Scientist: The site on this Rhodopirellula molybdopterin synthase sulfur carrier subunit mixes greasy side chains, acids and exposed backbone. How can an antibody cover the grease without stranding polar groups away from water?

The target: MNEPRSIEVLLFAGASEAADGADRVIVQSHENTTASDLMKQLADQYAALAPLAQRSRLAIDQKYVSPSHVIQPGAEVALIPPVSGG

The starting Fv, numbered sequentially along each chain: VH: EVQLVQSGAEVKKPGESLKISCKGSGYSFVYRYLGWVRQMPGKGLEWMGMIFALDSETYYSEKFKVQVTISADKSISTAYLQWSSLKASDTAMYYCARGTFKRGLNFAYWGQGTLVTVSS VL: DIVMTQTPLSLSVTPGQPASISCRSSQSLLHNNGKNNLHWYLQKPGQSPQLLIYEASNRASGVPDRFSGSGSGTDFTLKISRVEAEDVGVYYCMQSLPKQFTFGQGTKVEIK

Predicted complex (target, then binder):
């Protein structure tokens, strides 16, 4: 049930800048990861993103989701910073 | 290549409704703000508002807040500017413009403009 | 409401001579991250506006190095080191503080 799984997270604005201009990062995760789990894993694995992540939201398949939303295989995942940038 | 293509010129009478469009291509439409800018004949640029297509979160200039509606249909990468009742003073060129978060909130890409003429 | 004031409103320049345009904001545009939320655009006759300078001093892609921006906080300047015929048009500053943007009145640049 908790098999290892990598999840690609698209980065924009201050998040991209904090990741040295990268347009995405790979977060090491597992099957049945929720949105809240993924945000924590992102912050743990990419220290430079952690401060901004606290002020950001995840969009899954082009929609904001609840913290308990389970991320399906192949889902598009994006980190959306606040309108003020990062 | 990033492109913003706007709907064609409009000639209308006062009191009529109108919806003009801006279709984005060559970028992730959903993850970018798209703004609308008015230019009255012989006048400067005026920011009207902007929309984030992901969730339709919309910001308006106070001047335009009750005069127009900004909307988007992310399934077809299109934003709209809409009037319920046009006035002669709405005669202007209307531009859509895309901001970029990576280098600040600025308008790096612009549509070709839509001329709206409202006359009796 | 943030007021953006450009001076001069009109400028007539001999080709090859420098030009300078001032933009003043009623509030500081300096963000806590050290960036200024101030941008410059050129609208050539009959064309859509184009971005020249972003965040006060960064040239947009494809913009010649004769264009430079400076300033911080409330006072900003666009300079053209040697004006060419293709530089004719109206120059606008724009502030982009979160949720509310404002253009200056514009500065028309003409060739003598």
């Amino acid at each position: 049930m908790n098999e290892p799984r990598s999840i690609e997270v698209l980065l924009f604005a201050g998040a991209s800048e904090a990741a040295d201009g990268a347009d995405r990062v790979i977060v090491q995760s597992h099957e049945n990861t929720t949105a809240s789990d993924l945000m924590k894993q992102l912050a743990d694995q990419y220290a430079a993103l952690a401060p901004l992540a606290q002020r950001s939201r995840l969009a899954i398949d082009q929609k904001y989701v609840s913290p308990s939303h389970v991320i399906q295989p192949g889902a598009e995942v994006a980190l959306i910073p606040p309108v003020s940038g990062g | 290549e990033v492109q913003l293509v706007q709907s064609g010129a409009e000639v209308k009478k006062p009191g009529e409704s109108l919806k003009i469009s801006c279709k984005g291509s060559g970028y992730s439409f959903v993850y970018r703000y798209l703004g609308w800018v008015r230019q009255m004949p012989g006048k400067g640029l005026e920011w009207m508002g902007m929309i984030f297509a992901l969730d339709s979160e919309t910001y308006y200039s106070e001047k335009f807040k009750v005069q127009v509606t900004i909307s988007a249909d992310k399934s077809i990468s299109t934003a709209y500017l809409q009037w319920s009742s046009l006035k002669a003073s709405d005669t202007a060129m209307y531009y859509c413009a895309r901001g970029t978060f990576k280098r600040g909130l600025n308008f790096a890409y612009w549509g070709q403009g839509t001329l709206v003429t409202v006359s009796s | 409401d943030i007021v953006m004031t450009q001076t001069p409103l009109s400028l007539s320049v001999t080709p090859g001579q420098p030009a300078s345009i001032s933009c003043r904001s009623s509030q500081s545009l300096l963000h806590n991250n050290g960036k200024n939320n101030l941008h410059w655009y050129l609208q050539k006759p009959g064309q859509s506006p184009q971005l020249l300078i972003y965040e006060a001093s960064n040239r947009a892609s494809g913009v010649p190095d004769r264009f430079s921006g400076s300033g911080s906080g409330t006072d900003f300047t666009l300079k053209i080191s040697r004006v060419e015929a293709e530089d004719v048009g109206v120059y606008y500053c724009m502030q982009s503080l979160p949720k509310q943007f404002t253009f200056g009145q514009g500065t028309k640049v003409e060739i003598k």

Colleague: Each mutation probes that balance. The structures and binding effects, however believable, are computed rather than measured.

Scientist: Heavy Tyr31 lies against target Phe12, Ala78 and Ile80 and hydrogen-bonds to Glu76. What's the verdict on Tyr31 to Asn?

Colleague: Unfavourable, with far weaker predicted binding. No reliable pose emerges, but Asn is probably too short to cover that patch and reach the acid.

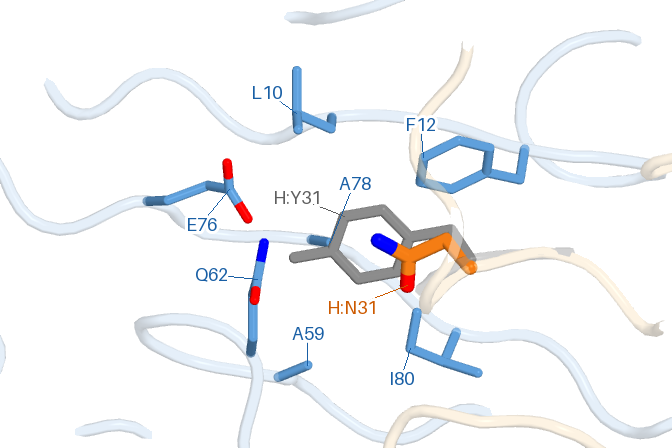
Heavy Tyr31 to Asn, overlaid on the earlier pose, with the old side chain gray, the new orange, and target residues including Phe12 and Glu76 blue. In every panel, a dashed line is a polar contact in that particular model; only those that persist from model to model count as bonds in the text.

Scientist: Heavy Asp55 touches target Tyr64. Where does Asp55 to Tyr stand relative to the incumbent, our best design so far?

Colleague: Far behind in the predictions, with its placement uncertain. A bulky ring may not fit there.

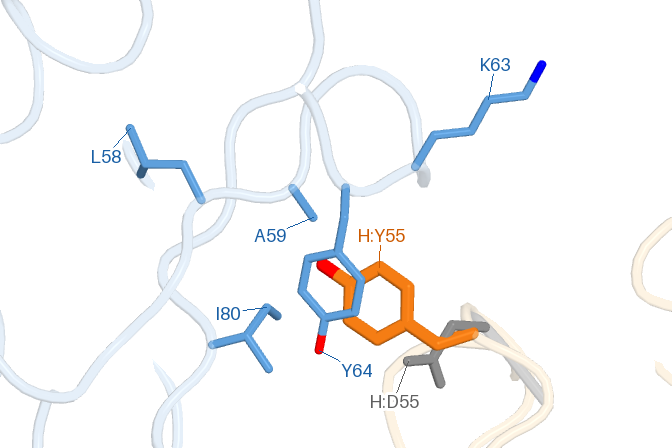
Heavy Asp55 to Tyr, overlaid on the earlier pose near target Lys63 and Tyr64.

Scientist: Heavy Gly104 has no steady contact. Is Gly104 to Tyr likely to reinforce the interaction?

Colleague: Yes, it is predicted to, and this becomes the incumbent. The ring rests on target Ala13, plausibly filling space that glycine leaves empty.

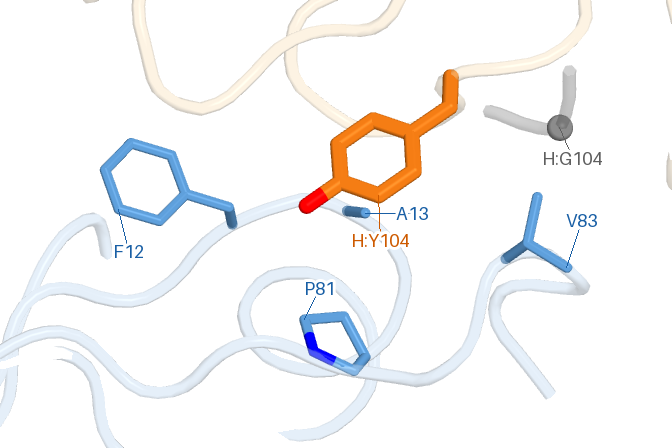
Heavy Gly104 to Tyr near target Phe12, Ala13 and Pro81, with the old binder overlaid on the new pose.

Scientist: Heavy Arg103 now forms a salt bridge with target Glu17. Verdict on Arg103 to Tyr?

Colleague: Detrimental, as modelled. Tyr only grazes Glu17, and losing the charge pair is the likely cost.

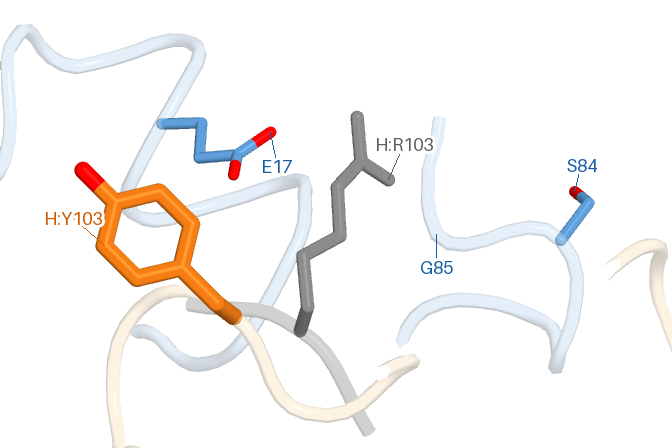
Heavy Arg103 to Tyr near target Glu17, Ser84 and Gly85.

Scientist: Heavy Asp55 touches target Tyr64, heavy Phe101 meets target Phe12 and Asp23, and heavy Arg103 pairs with target Glu17. Does combining Asp55 to Tyr, Phe101 to Asn and Arg103 to Gln lose or gain affinity?

Colleague: It loses much predicted affinity and has no dependable pose. Tyr55 is already damaging alone, so the others' share is unclear.

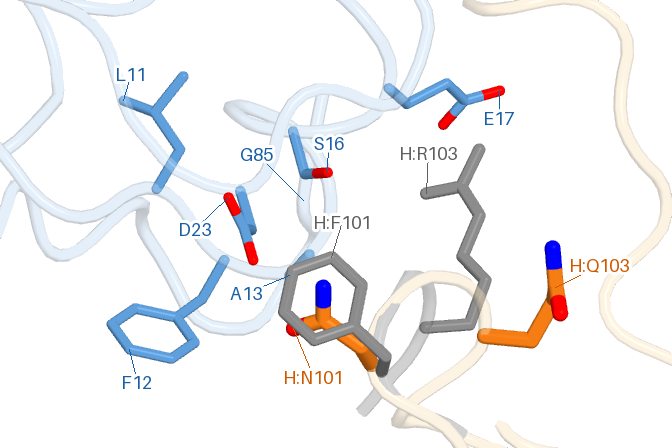
Heavy Phe101 to Asn and Arg103 to Gln near target Phe12, Glu17 and Asp23.

Scientist: What's the verdict on heavy Arg32 to Lys, Tyr33 to Trp and Phe101 to His? On the target, the arginine touches Phe12, the tyrosine Val83, and the phenylalanine Phe12 and Asp23.

Colleague: Favourable: predicted binding improves, and all three carry forward. Lys32 has no steady contact, while Trp33 keeps target Val83. His101 retains both contacts and hydrogen-bonds to target Asp23 and the backbone of Leu11, with a backbone-to-backbone bond to Ala13. A polar ring seems to suit this spot, though this trial cannot apportion credit.

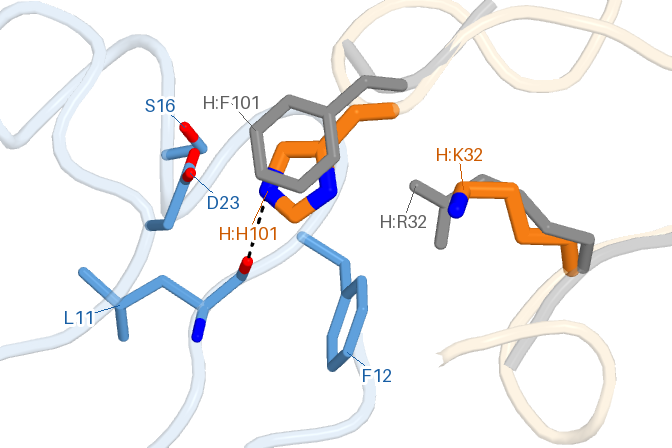
Heavy Phe101 to His and Arg32 to Lys near target Leu11, Phe12 and Asp23.

Scientist: Heavy Thr100 has no steady contact, heavy Arg103 pairs with target Glu17, and light Lys99 brushes target Val83. Where does a variant with Thr100 to Asp, Arg103 to Gly and Lys99 to Asp stand?

Colleague: Far behind the incumbent, as computed, and without a trustworthy pose. Removing two positive charges and adding two negative ones probably suits this acid-bearing site poorly.

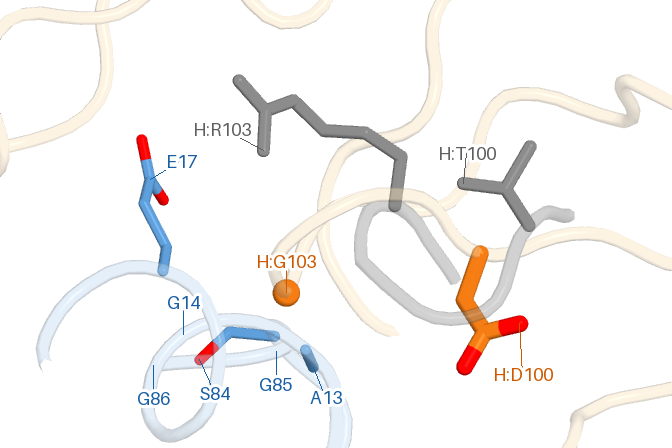
Heavy Arg103 to Gly and Thr100 to Asp, overlaid on the earlier pose near target Ala13 and Glu17.

Scientist: Heavy Tyr31 covers the target's Phe12 patch, heavy Asp55 meets target Tyr64, and heavy His101 holds its hydrogen bonds. Are Tyr31 to Gln, Asp55 to Val and His101 to Thr likely to reinforce the interaction?

Colleague: No, they are expected to undermine it severely. The geometry is unresolved, but losing two well-connected rings is a plausible cause.

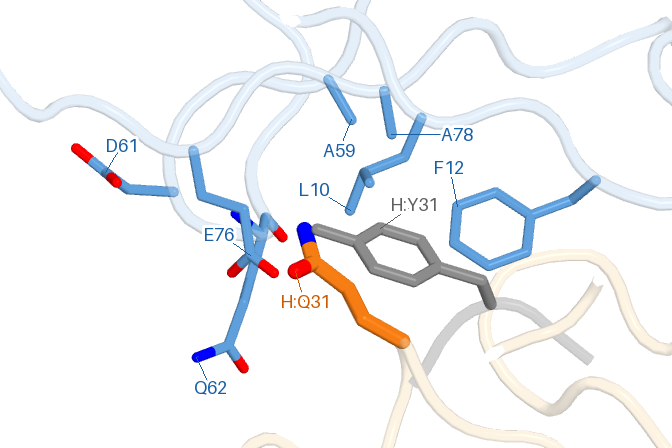
Heavy Tyr31 to Gln near target Phe12, Glu76 and Ala78.

Scientist: Verdict on heavy Ser28 to Trp, Asp55 to Val and His101 to Lys? The serine skims target Phe12, and the others have the contacts just described.

Colleague: Strongly detrimental, by prediction. Trp28 reaches target Leu10, Phe12 and Glu76, and Val55 keeps target Tyr64. Lys101 forms a salt bridge with target Asp23 but loses Leu11 and Phe12, while heavy Leu54 leaves target Ile80. The added contacts apparently cannot offset the losses.

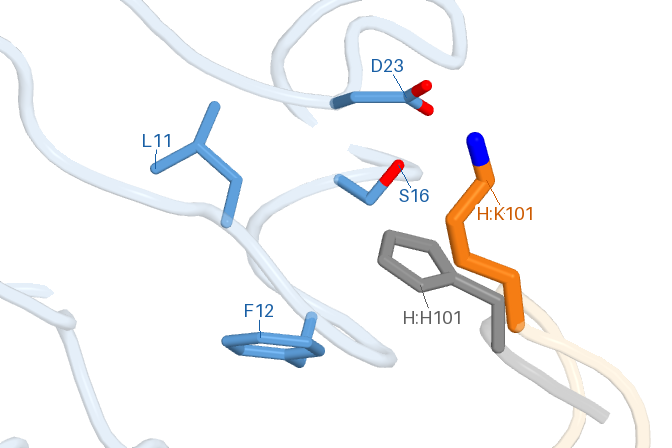
Heavy His101 to Lys near target Leu11, Phe12 and Asp23.

Scientist: Heavy Leu54 contacts target Ala59, Gln62, Tyr64 and Ile80, light His31 grazes target Ser84, and light Asn37 has no steady partner. Does combining Leu54 to Met, His31 to Ser and Asn37 to Tyr lose or gain affinity?

Colleague: It gains predicted affinity and becomes the incumbent. Met54 trades target Ile80 for Lys63, light Ser31 makes no steady contact, and light Tyr37 brushes target Ser84. Heavy Tyr59 also settles against target Val83. Flexible methionine may fit better, but no mutation is isolated here.

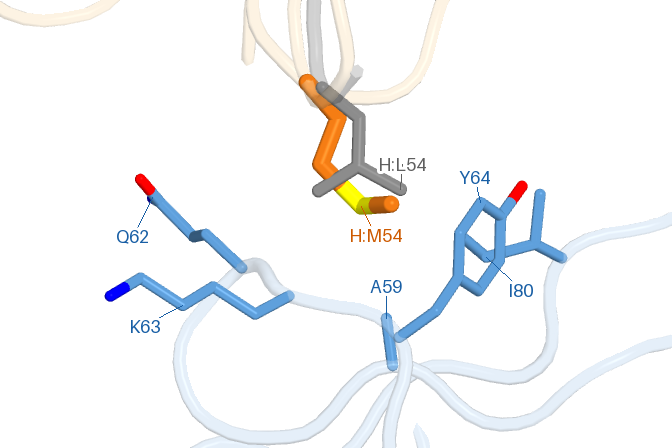
Heavy Leu54 to Met near target Ala59, Gln62, Lys63 and Tyr64.

Scientist: What's the verdict on heavy His101 to Phe, Tyr104 to Lys and Leu105 to Lys? On the target, the histidine bonds to Leu11, Ala13 and Asp23, the tyrosine now covers Phe12, Ala13 and Pro81, and the leucine meets Ser84.

Colleague: Unfavourable, with far weaker modelled binding. None of the replacements holds a steady contact. The lysines probably prefer water to the surfaces their predecessors cover.

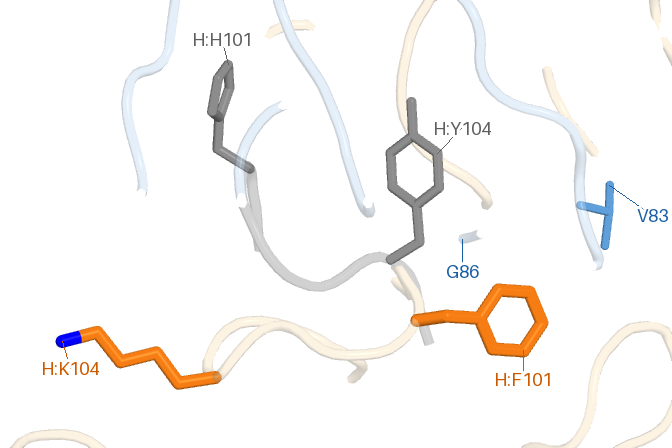
Heavy His101 to Phe and Tyr104 to Lys with target Val83 and Gly86, the old binder overlaid on the new pose.

Scientist: Light Tyr37 just reaches target Ser84. Where does Tyr37 to Trp stand?

Colleague: Behind the incumbent in predicted binding. Trp only skims target Ser84 and Gly86, while heavy Tyr59 and light Lys99 lose target Val83, and heavy Tyr104 loses target Pro81. The larger ring may nudge the interface apart.

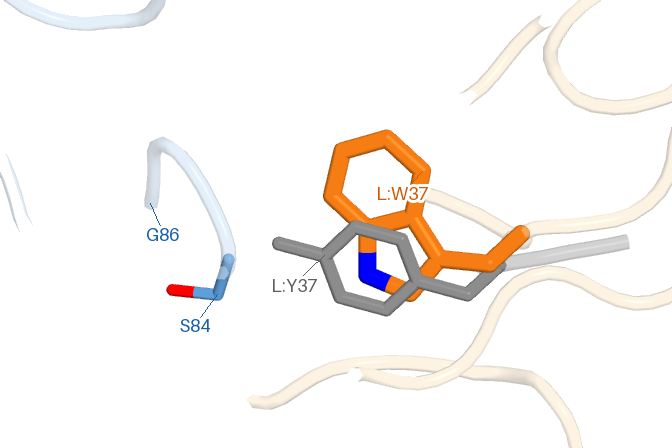
Light Tyr37 to Trp near target Ser84 and Gly86.

Scientist: Heavy Met54 sits on the target's Tyr64 patch, heavy Gly99 has no steady contact, and heavy His101 has its hydrogen bonds. Are Met54 to Leu, Gly99 to Ser and His101 to Phe likely to reinforce the interaction?

Colleague: No, the prediction has it badly undermined. Leu54 regains target Ile80, Ser99 finds no partner, and Phe101 touches target Phe12 and Asp23 without hydrogen bonds. Target Glu17 loses heavy Arg103 and lies near light Glu55, a like charge. Those polar changes probably contribute.

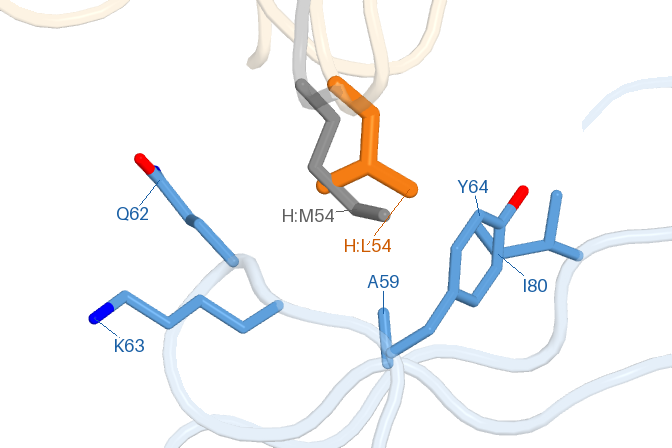
Heavy Met54 to Leu near target Ala59, Tyr64 and Ile80.

Scientist: Verdict on heavy Trp33 to Leu, Tyr104 to Arg and Leu105 to Gly? The originals contact target Val83, the Phe12 region and Ser84, respectively.

Colleague: Highly detrimental, as computed. Leu33 keeps target Val83, but the other two disengage and the pose shifts. Despite new bonds to target Gly85's backbone, heavy His101 loses target Leu11 and Asp23. The two bulky loop residues may help hold it in register.

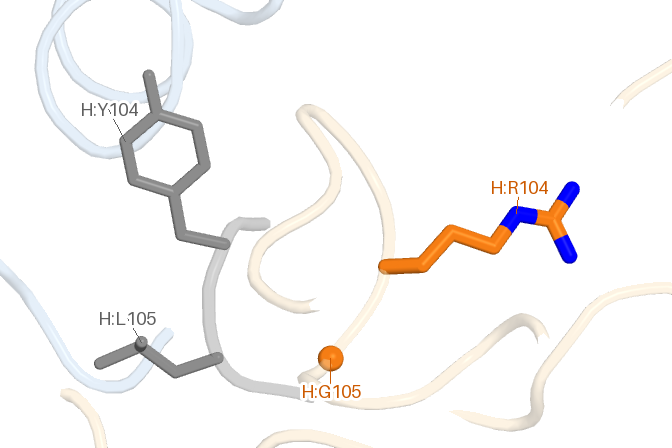
Heavy Tyr104 to Arg and Leu105 to Gly, with the old binder overlaid on the new pose.

Scientist: Heavy His101 touches target Phe12 and bonds to Leu11, Ala13 and Asp23. Does His101 to Phe alone lose or gain affinity?

Colleague: It loses a great deal of predicted affinity. Of its contacts, only the backbone bond to target Ala13 survives, and heavy Tyr104 loses target Phe12 and Pro81. This isolates the histidine, whose ring nitrogens probably supply bonds that phenylalanine cannot.

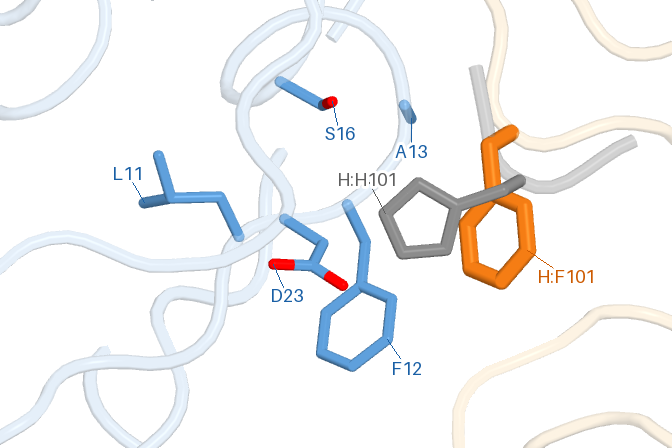
Heavy His101 to Phe near target Leu11, Ala13 and Asp23.

Scientist: What's the verdict on heavy Val30 to Thr, Arg103 to Asn and Tyr104 to Gln? On the target, the valine touches Gln62, the arginine pairs with Glu17, and the tyrosine covers Phe12, Ala13 and Pro81.

Colleague: Unfavourable, with weaker predicted binding. Thr30 keeps target Gln62, Asn103 scarcely reaches target Glu17, and Gln104 retains only target Ala13. The missing salt bridge and ring are the likely costs.

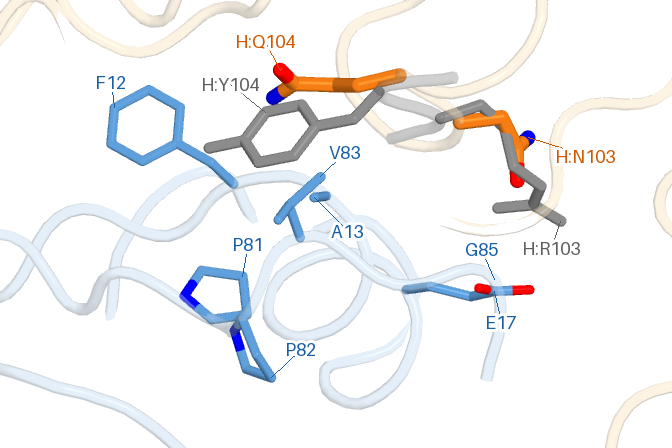
Heavy Tyr104 to Gln and Arg103 to Asn near target Ala13, Glu17 and Pro81.

Scientist: Which design ranks highest overall?

Colleague: The incumbent, carrying heavy Lys32, Trp33, Met54, His101 and Tyr104 with light Ser31 and Tyr37. Its predicted binding is far better than the start's, and its interface is modelled with confidence.

Its sequence: VH: EVQLVQSGAEVKKPGESLKISCKGSGYSFVYKWLGWVRQMPGKGLEWMGMIFAMDSETYYSEKFKVQVTISADKSISTAYLQWSSLKASDTAMYYCARGTHKRYLNFAYWGQGTLVTVSS VL: DIVMTQTPLSLSVTPGQPASISCRSSQSLLSNNGKNYLHWYLQKPGQSPQLLIYEASNRASGVPDRFSGSGSGTDFTLKISRVEAEDVGVYYCMQSLPKQFTFGQGTKVEIK

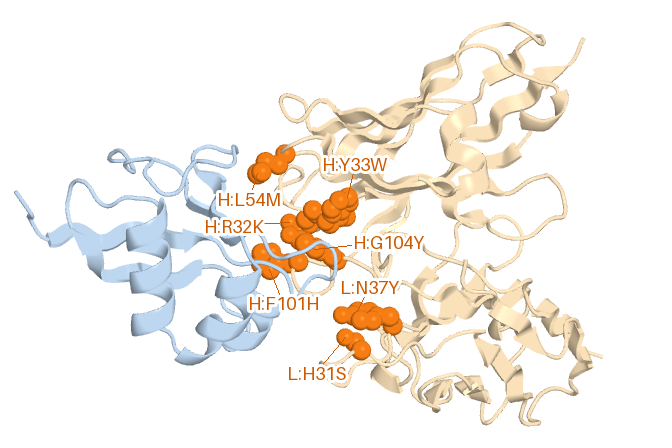
The final complex, with the target pale blue, the binder pale orange, and side chains differing from the start as orange spheres.

Scientist: So what does this target want from a binder?

Colleague: The predictions favour rings that both pack and hydrogen-bond: heavy Tyr31 at target Phe12 and Glu76, and heavy His101 at target Leu11 and Asp23. They also favour heavy Tyr104 over target Ala13, and positive heavy Arg103 facing target Glu17. Single mutations support all four. Hydrophobic heavy Trp33 and Met54, against target Val83 and Tyr64, have support only in combination.

They argue against tyrosine at heavy 55, tryptophan at light 37 and, from combined mutations, positive charges at heavy 104 and 105 or extra negative charge facing this site. Above all, they favour covering the greasy surface while giving its neighbouring acids and backbone polar partners.